# Side-chain replacements in a minibinder against the Acidovorax protein RP29_08715

The surface that the binder covers on its target, the Acidovorax UPF0250 protein RP29_08715, is built mainly from β-strands. Hydrophobic and aromatic side chains lie among lysines and an arginine, bordered by a serine-rich loop and parts of the helices. The binder is an 82-residue, three-helix miniprotein that lays its third helix across the strands.

Target sequence: MTSSVPPSSNGLDDTTPDPRKDSLIEYPCLFPVKVMGLKTDDFFLQMAALAQRHDPFLDPASIAQRDSSSGKYISLTITITATSREHLDNFYRALTSHPLVKYAL

Starting binder sequence: DKGYWKRFQMLVQKAHGLNTIKAIVKAHKKFKKNLQKLIKEFEDDDIPDVELEPDLTRTDMLDMFYYLLDDIEELIATFFAQ

The two are predicted to dock like this:
Amino acid sequence: MTSSVPPSSNGLDDTTPDPRKDSLIEYPCLFPVKVMGLKTDDFFLQMAALAQRHDPFLDPASIAQRDSSSGKYISLTITITATSREHLDNFYRALTSHPLVKYAL
Amino acid sequence: DKGYWKRFQMLVQKAHGLNTIKAIVKAHKKFKKNLQKLIKEFEDDDIPDVELEPDLTRTDMLDMFYYLLDDIEELIATFFAQ
């Protein structure tokens, strides 16, 4: 079913799947995590602090923010430099156990 | 807890244990399909008004669902860029 080698990462070949996507995730990598909660005065600050505990080099200004159309929710995109599967799992576990988080993707 | 939301969260949690980009993208595409069905059921008034979050209106819940759908679509695009 799968072919092992596409000629380019640009998606030029339509005849084969991209086999690089079958391989294990290579670490370190930039891994985008989306987290959403009700917009409170300190949601961003608490998520930024949590993210920095797991990635001390993360710049809080790099965290993208998006309000819902109603203004009740805020979604943050936190791109962490994940160094291992365990590192990423620990970060996600911390996010999903946080009381202010409604979802984390 | 509320059934629909809890079932969706379990699917997302399973995805976070996946070790390949292909598997992660496939799981997110499944999230998208399940969420689109939930949105349609919610818009058709098949789901009670007070069901997922006790302090949110039906309009708030739909807003949250469309936001979540957009987030899933962005992650799929981002994972493909890696």

All structures and binding effects described here are computed, and none has been measured. Each variant is made from and compared with the current lead, which at first is the starting binder.

(1) N19→I replaces a loop residue whose backbone hydrogen-bonds to that of target I25. The predicted binding call is no change, and the current lead stands. Isoleucine keeps the bond and adds packing against target L24 and R85. A link made through the backbone probably tolerates either side chain.

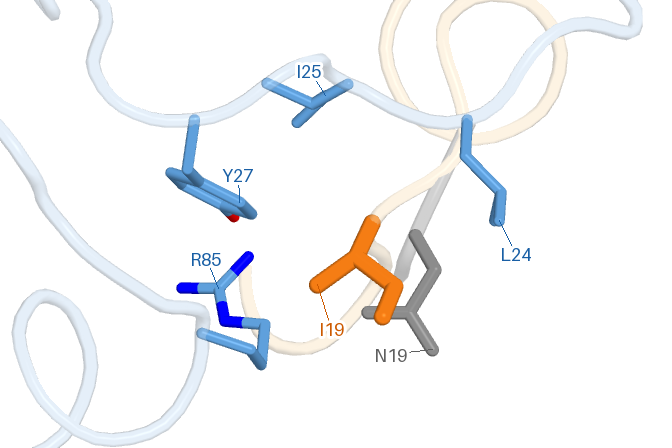
N19→I near target L24, I25, Y27 and R85, with the old binder laid onto the new pose, the old side chain gray, the new one orange and target residues blue. Only one of the repeated predictions is pictured each time, with dashes for its possible hydrogen bonds; some don't hold up in repeat predictions, and the text doesn't count them.

(2) I21→D alters a helix 2 residue that only grazes target K21, S23 and I25. The variant's modelled engagement with the target fades, and it is set aside. Aspartate forms a salt bridge with target R85, but the binder shifts and its L18 and N19 lose their backbone hydrogen bonds to the target. The new charge pair seems not to repay that disturbance.

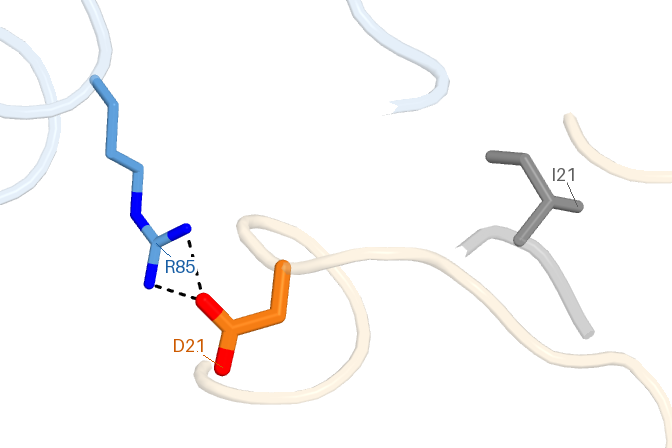
I21→D beside target R85, with the old binder laid onto the new pose.

(3) Y67→Q removes a helix 3 ring that lies against target M36, R66, D67, S68 and S75. With glutamine in the binder, predicted affinity rises sharply, and the variant becomes the current lead. Q67 hydrogen-bonds to the backbone of target R66, while the binder backbone at 67 and 68 bonds to target Y103. A slimmer polar side chain may let the helix seat better on the strands.

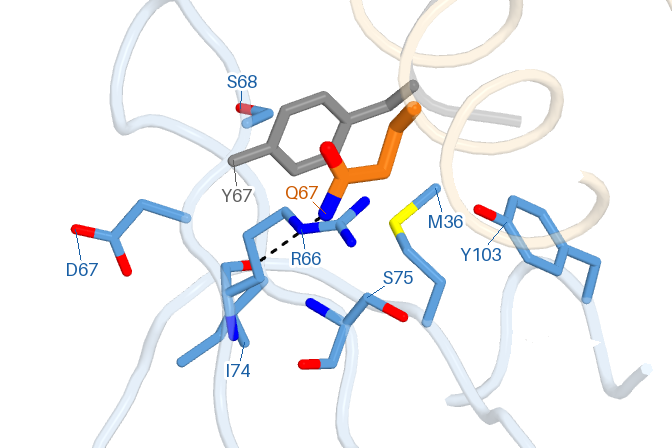
Y67→Q among target M36, R66, S68, S75 and Y103.

(4) D63→W/E74→Q changes two acids on helix 3. D63 hydrogen-bonds to target S68, S69 and S70, and E74 forms salt bridges with target K34 and R66. With both replacements in place, computed binding falls, so neither is kept. The binder moves, W63 rests on target M36, D67, S68 and Y73, and Q74 hydrogen-bonds to target K34. Losing the serine network, the salt bridges or both could be responsible.

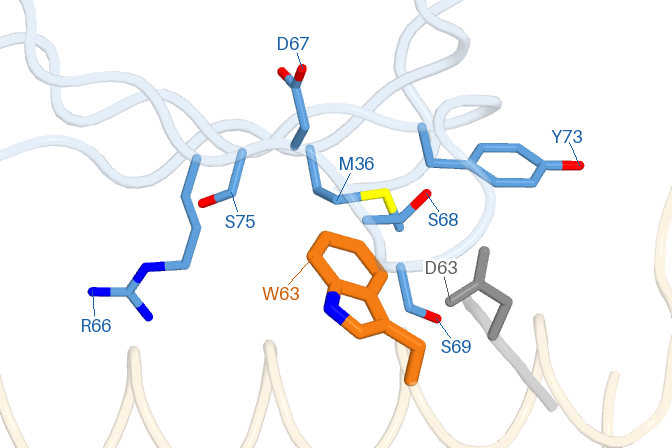
D63→W with target M36, D67, S68, S69 and Y73.

(5) D71→P replaces a helix 3 aspartate that pairs with target K34 and R66 and hydrogen-bonds to target S75 and Y103. The prediction is impaired binding, and aspartate stays. Proline retains only packing against target K34. The cost probably reflects the lost polar network, perhaps compounded by proline's tendency to distort a helix.

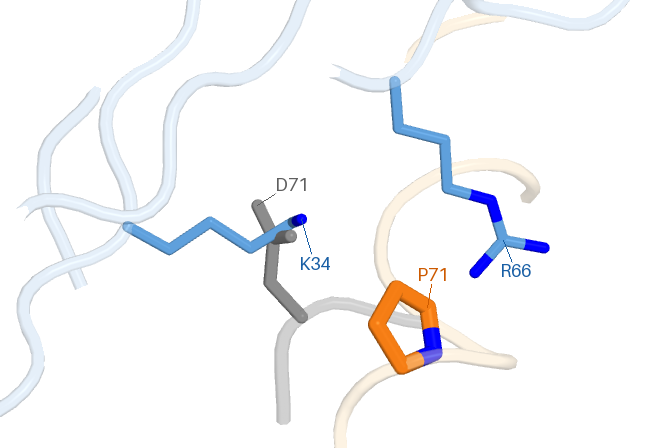
D71→P near target K34 and R66, with the old binder laid onto the new pose.

(6) I21→M/D70→E alters a helix 2 residue now resting on target I25 and a helix 3 acid paired with target R66. Evaluated for binding, the pair is predicted to be neutral and is not carried forward. Methionine reaches target R20 and F31, and glutamate preserves the salt bridge. Each position keeps its chemical character, which may explain the tolerance.

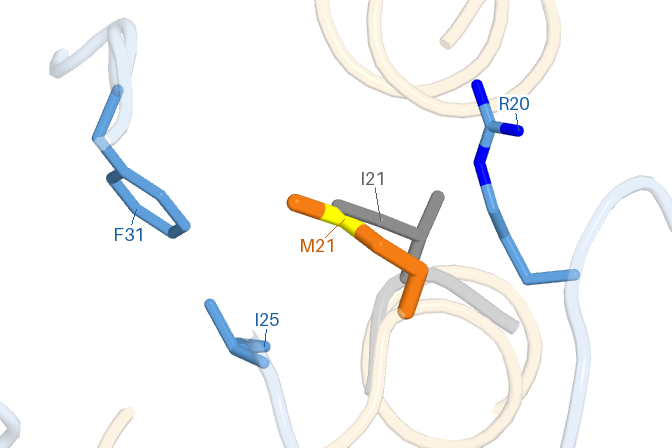
I21→M with target R20, I25 and F31.

(7) D60→G strips helix 3 of a side chain that touches target Y73 and forms a salt bridge with target K72. The computed binding call is a loss, and the current lead is retained. Glycine barely reaches target Y73 and offers the lysine no partner. The missing charge is a likely cause, although glycine may also loosen the helix.

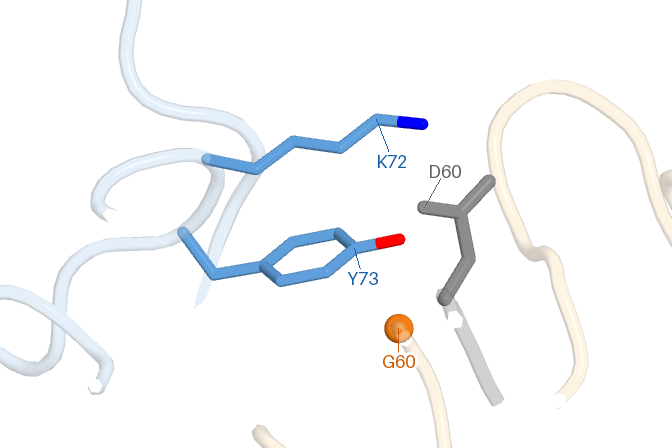
D60→G beside target K72 and Y73.

(8) K14→D/N19→I combines a charge reversal on helix 1, at a site without lasting target contact, with the earlier loop replacement. In the current lead, N19 touches target L24 and hydrogen-bonds to target I25 and R85. Engagement is expected to weaken, and the variant is dropped. I19 loses the bond to target R85, while D14 makes no stable contact. N19→I alone is neutral in the starting binder, so the cause could be the charge reversal or the asparagine's changed role.

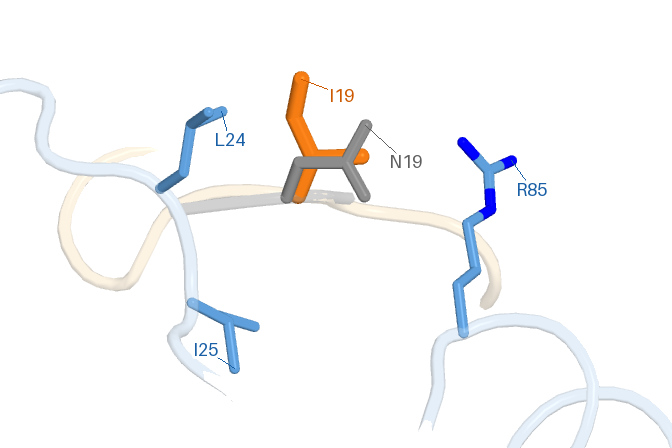
N19→I with target L24, I25 and R85.

(9) L68→A shortens a helix 3 residue lying against target Y103 and L105. When alanine is introduced, predicted affinity rises, and this variant becomes the current lead. A68 gives up target L105 but keeps its packing and backbone bond with target Y103. Binder V12 now reaches target L105, and binder Q67 meets target M36, suggesting that less bulk lets the neighbours settle.

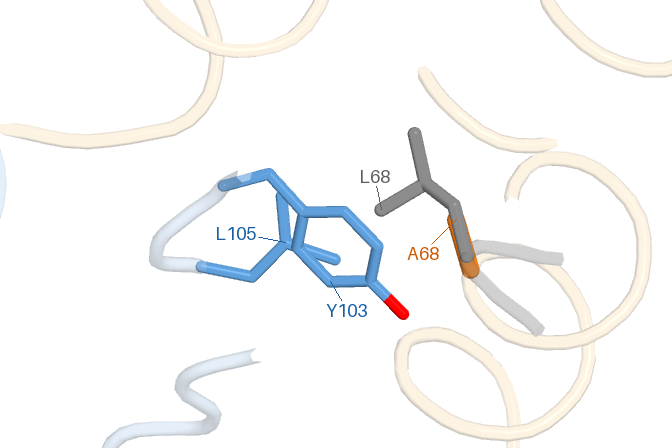
L68→A beside target Y103 and L105.

(10) Q67→K/A68→Y replaces the glutamine touching target M36, S68 and S75 and the alanine on target Y103. With the pair in place, modelled binding falls, and the current lead stands. K67 leaves target M36 and lies against target R66, while Y68 spans target Y103 and L105. Like-charge repulsion and renewed crowding are both plausible, but their effects cannot be separated.

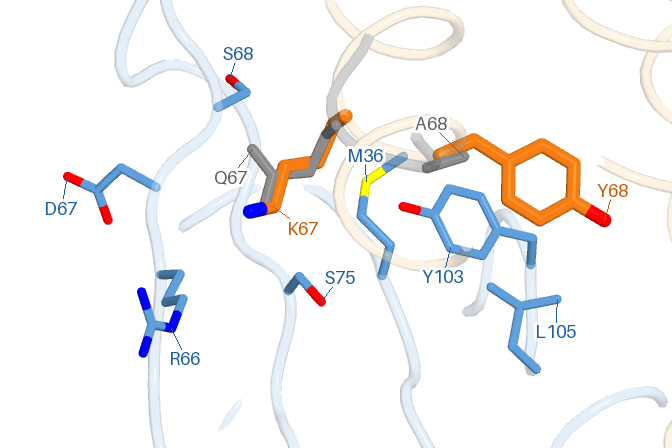
Q67→K/A68→Y among target M36, R66, S68, Y103 and L105.

(11) T20→N alters a loop residue that contacts target D22 and S23. The prediction is essentially unaltered binding, and threonine is retained. Asparagine touches only target S23, so the contact with target D22 appears to matter little.

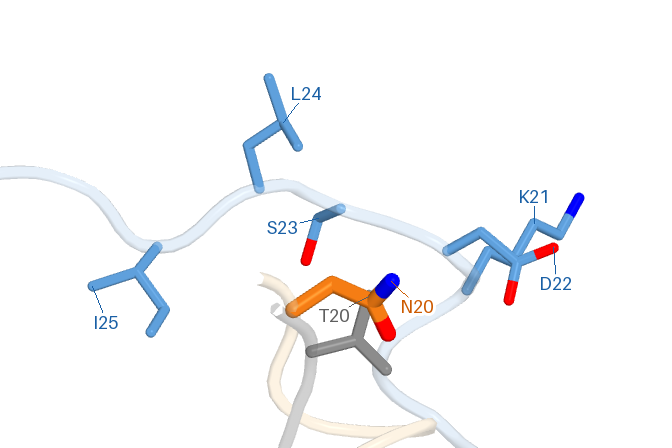
T20→N alongside target residues K21 to I25.

(12) D55→G removes a loop side chain with no persistent target contact. Its computed effect on binding is neutral, and it is not adopted. Glycine likewise stays clear of the target, as would be expected of a position outside the interface.

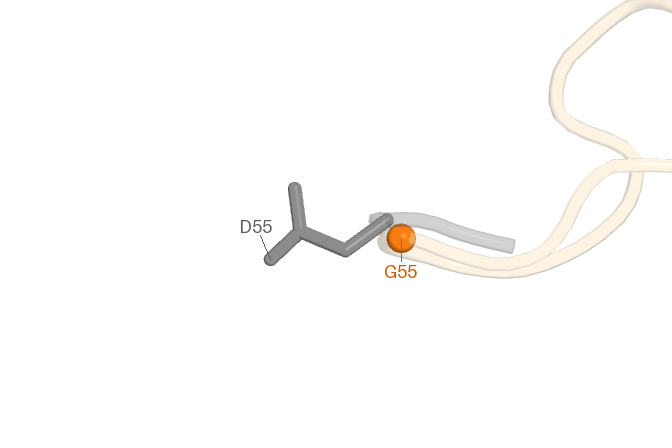
D55→G, with no target residue close enough to be drawn.

(13) L56→W enlarges a loop residue that brushes target Y73 and K102. The predicted binding call is no change, so leucine stays. Tryptophan lies against target K102, but binder V12 loses target Y103 and binder Q67 loses target M36. Gains and losses across the interface may roughly cancel.

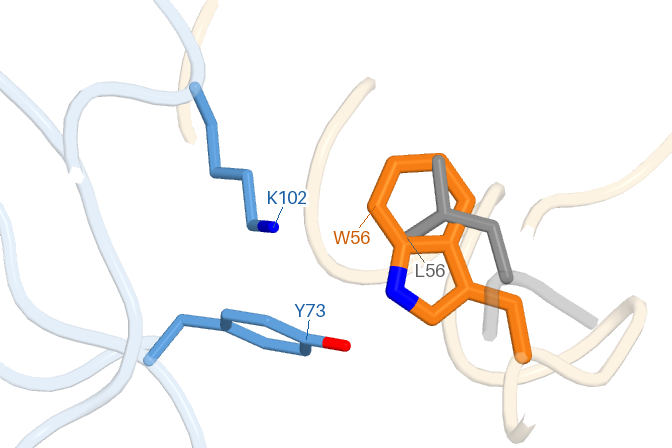
L56→W near target Y73 and K102.

(14) F8→V/A68→V changes two residues that meet target Y103, from helices 1 and 3 respectively. Modelled engagement remains steady, and the current lead is unchanged. V8 no longer holds a target contact, whereas V68 preserves alanine's interactions. Position 68 seems able to accept a small branched residue, at least when position 8 shrinks with it.

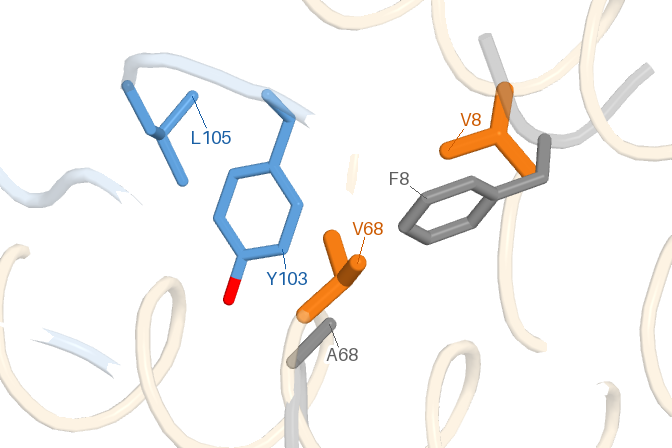
F8→V/A68→V with target Y103 and L105.

(15) F80→D/A81→D places two acids at the end of helix 3, where the original residues only skim target K21. With these in the binder, predicted affinity holds, and neither is carried forward. The aspartates find no stable partner, which suggests that a nearby lysine is not enough to make added negative charge useful.

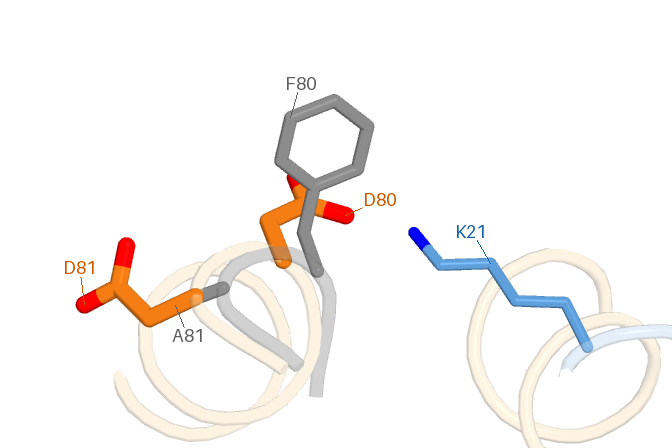
F80→D/A81→D near target K21.

(16) V12→W enlarges a helix 1 residue seated on target Y103 and L105. With tryptophan in place, computed binding stays level, and valine is kept. W12 spreads over target T96, K102, Y103 and A104 and hydrogen-bonds to the backbone of target K102. The contacts do not explain why this broader footprint brings no benefit.

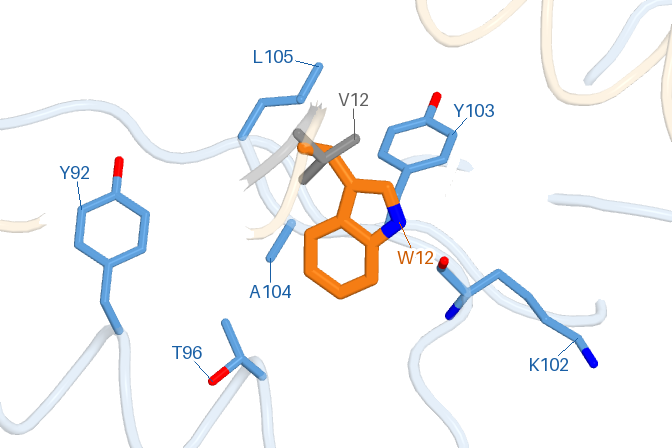
V12→W among target T96, K102, Y103, A104 and L105.

(17) F31→R replaces the binder's helix 2 phenylalanine, which rests on target L105. The prediction is severely impaired binding, and the variant is discarded. Arginine touches the target's own F31 and hydrogen-bonds to the backbones of target P32 and L105, but the binder shifts and its H16 loses target Y92. Placing a charge in this hydrophobic patch probably costs far more than the new bonds return.

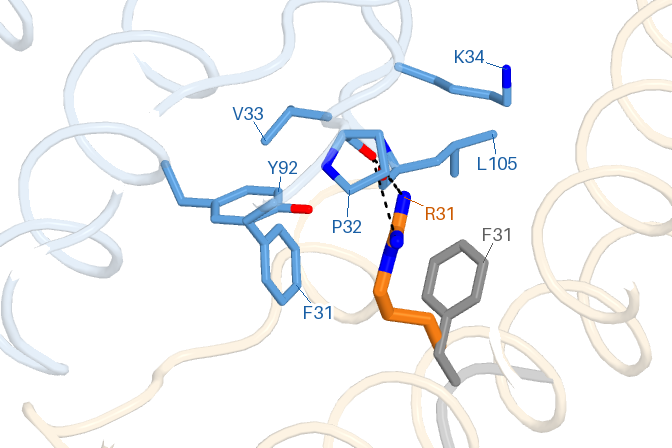
Binder F31→R with target F31, P32, Y92 and L105.

(18) M64→I/F80→E alters two helix 3 residues, a methionine touching target Y73 and K102 and a phenylalanine that grazes target K21. The predicted effect on binding is favorable, and the variant becomes the current lead. I64 contacts target M36, Y73 and Y103, while E80 has no lasting partner. Better hydrophobic packing at 64 is a plausible explanation, but neither replacement is tested alone.

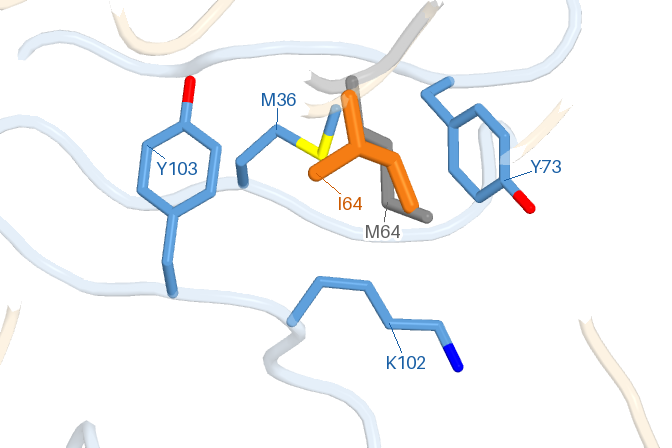
M64→I among target M36, Y73, K102 and Y103.

(19) I24→M changes a helix 2 residue lying against target I25 and F31. Engagement is expected to remain steady, and isoleucine is retained. Methionine meets the same two residues, so this patch appears to accept either hydrophobic shape.

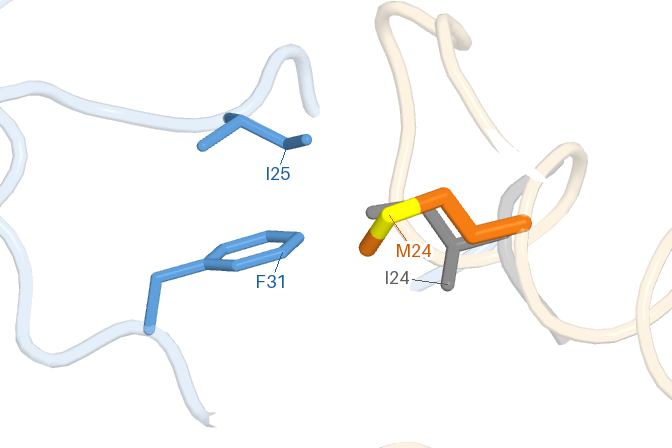
I24→M beside target I25 and F31.

The best design overall is variant 18. It carries M64→I/Y67→Q/L68→A/F80→E, has a confidently modelled interface and is predicted to bind far better than the starting binder.

Final binder sequence: DKGYWKRFQMLVQKAHGLNTIKAIVKAHKKFKKNLQKLIKEFEDDDIPDVELEPDLTRTDMLDIFYQALDDIEELIATFEAQ

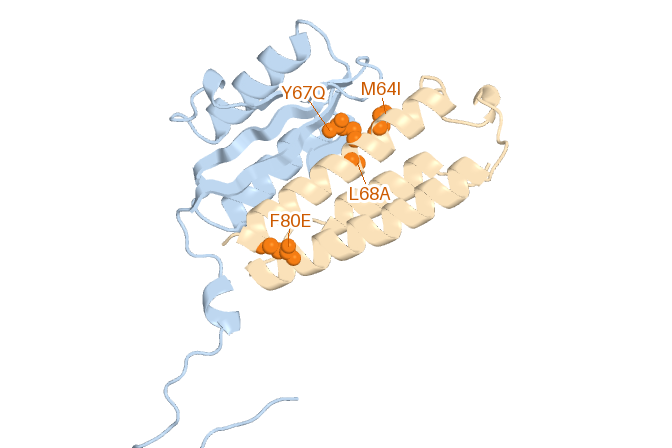
The whole final complex, with the target pale blue, the binder pale orange and side chains that differ from the start shown as orange spheres.

The predictions favor a binder whose third helix meets the target's strands without excess bulk. Glutamine in place of tyrosine at 67 gives the largest predicted gain, and alanine serves better than leucine at 68, opposite target Y103. Isoleucine at 64 fits against target M36, Y73 and Y103, although its benefit is seen only together with glutamate at 80.

Around this centre, the predictions favor keeping the binder's acids: D60 for target K72, D71 for target S75 and Y103, and, on the evidence of a joint replacement, D63 for the serine loop and E74 for target K34 and R66. Binder F31 is best left hydrophobic against target L105, with I24, L75 and F79 covering the neighbouring nonpolar surface. Larger side chains at 12 and 56 bring no computed advantage. The changes to avoid are aspartate at 21, arginine at 31, glycine at 60, proline at 71, lysine at 67 combined with tyrosine at 68, and aspartate at 14 combined with isoleucine at 19.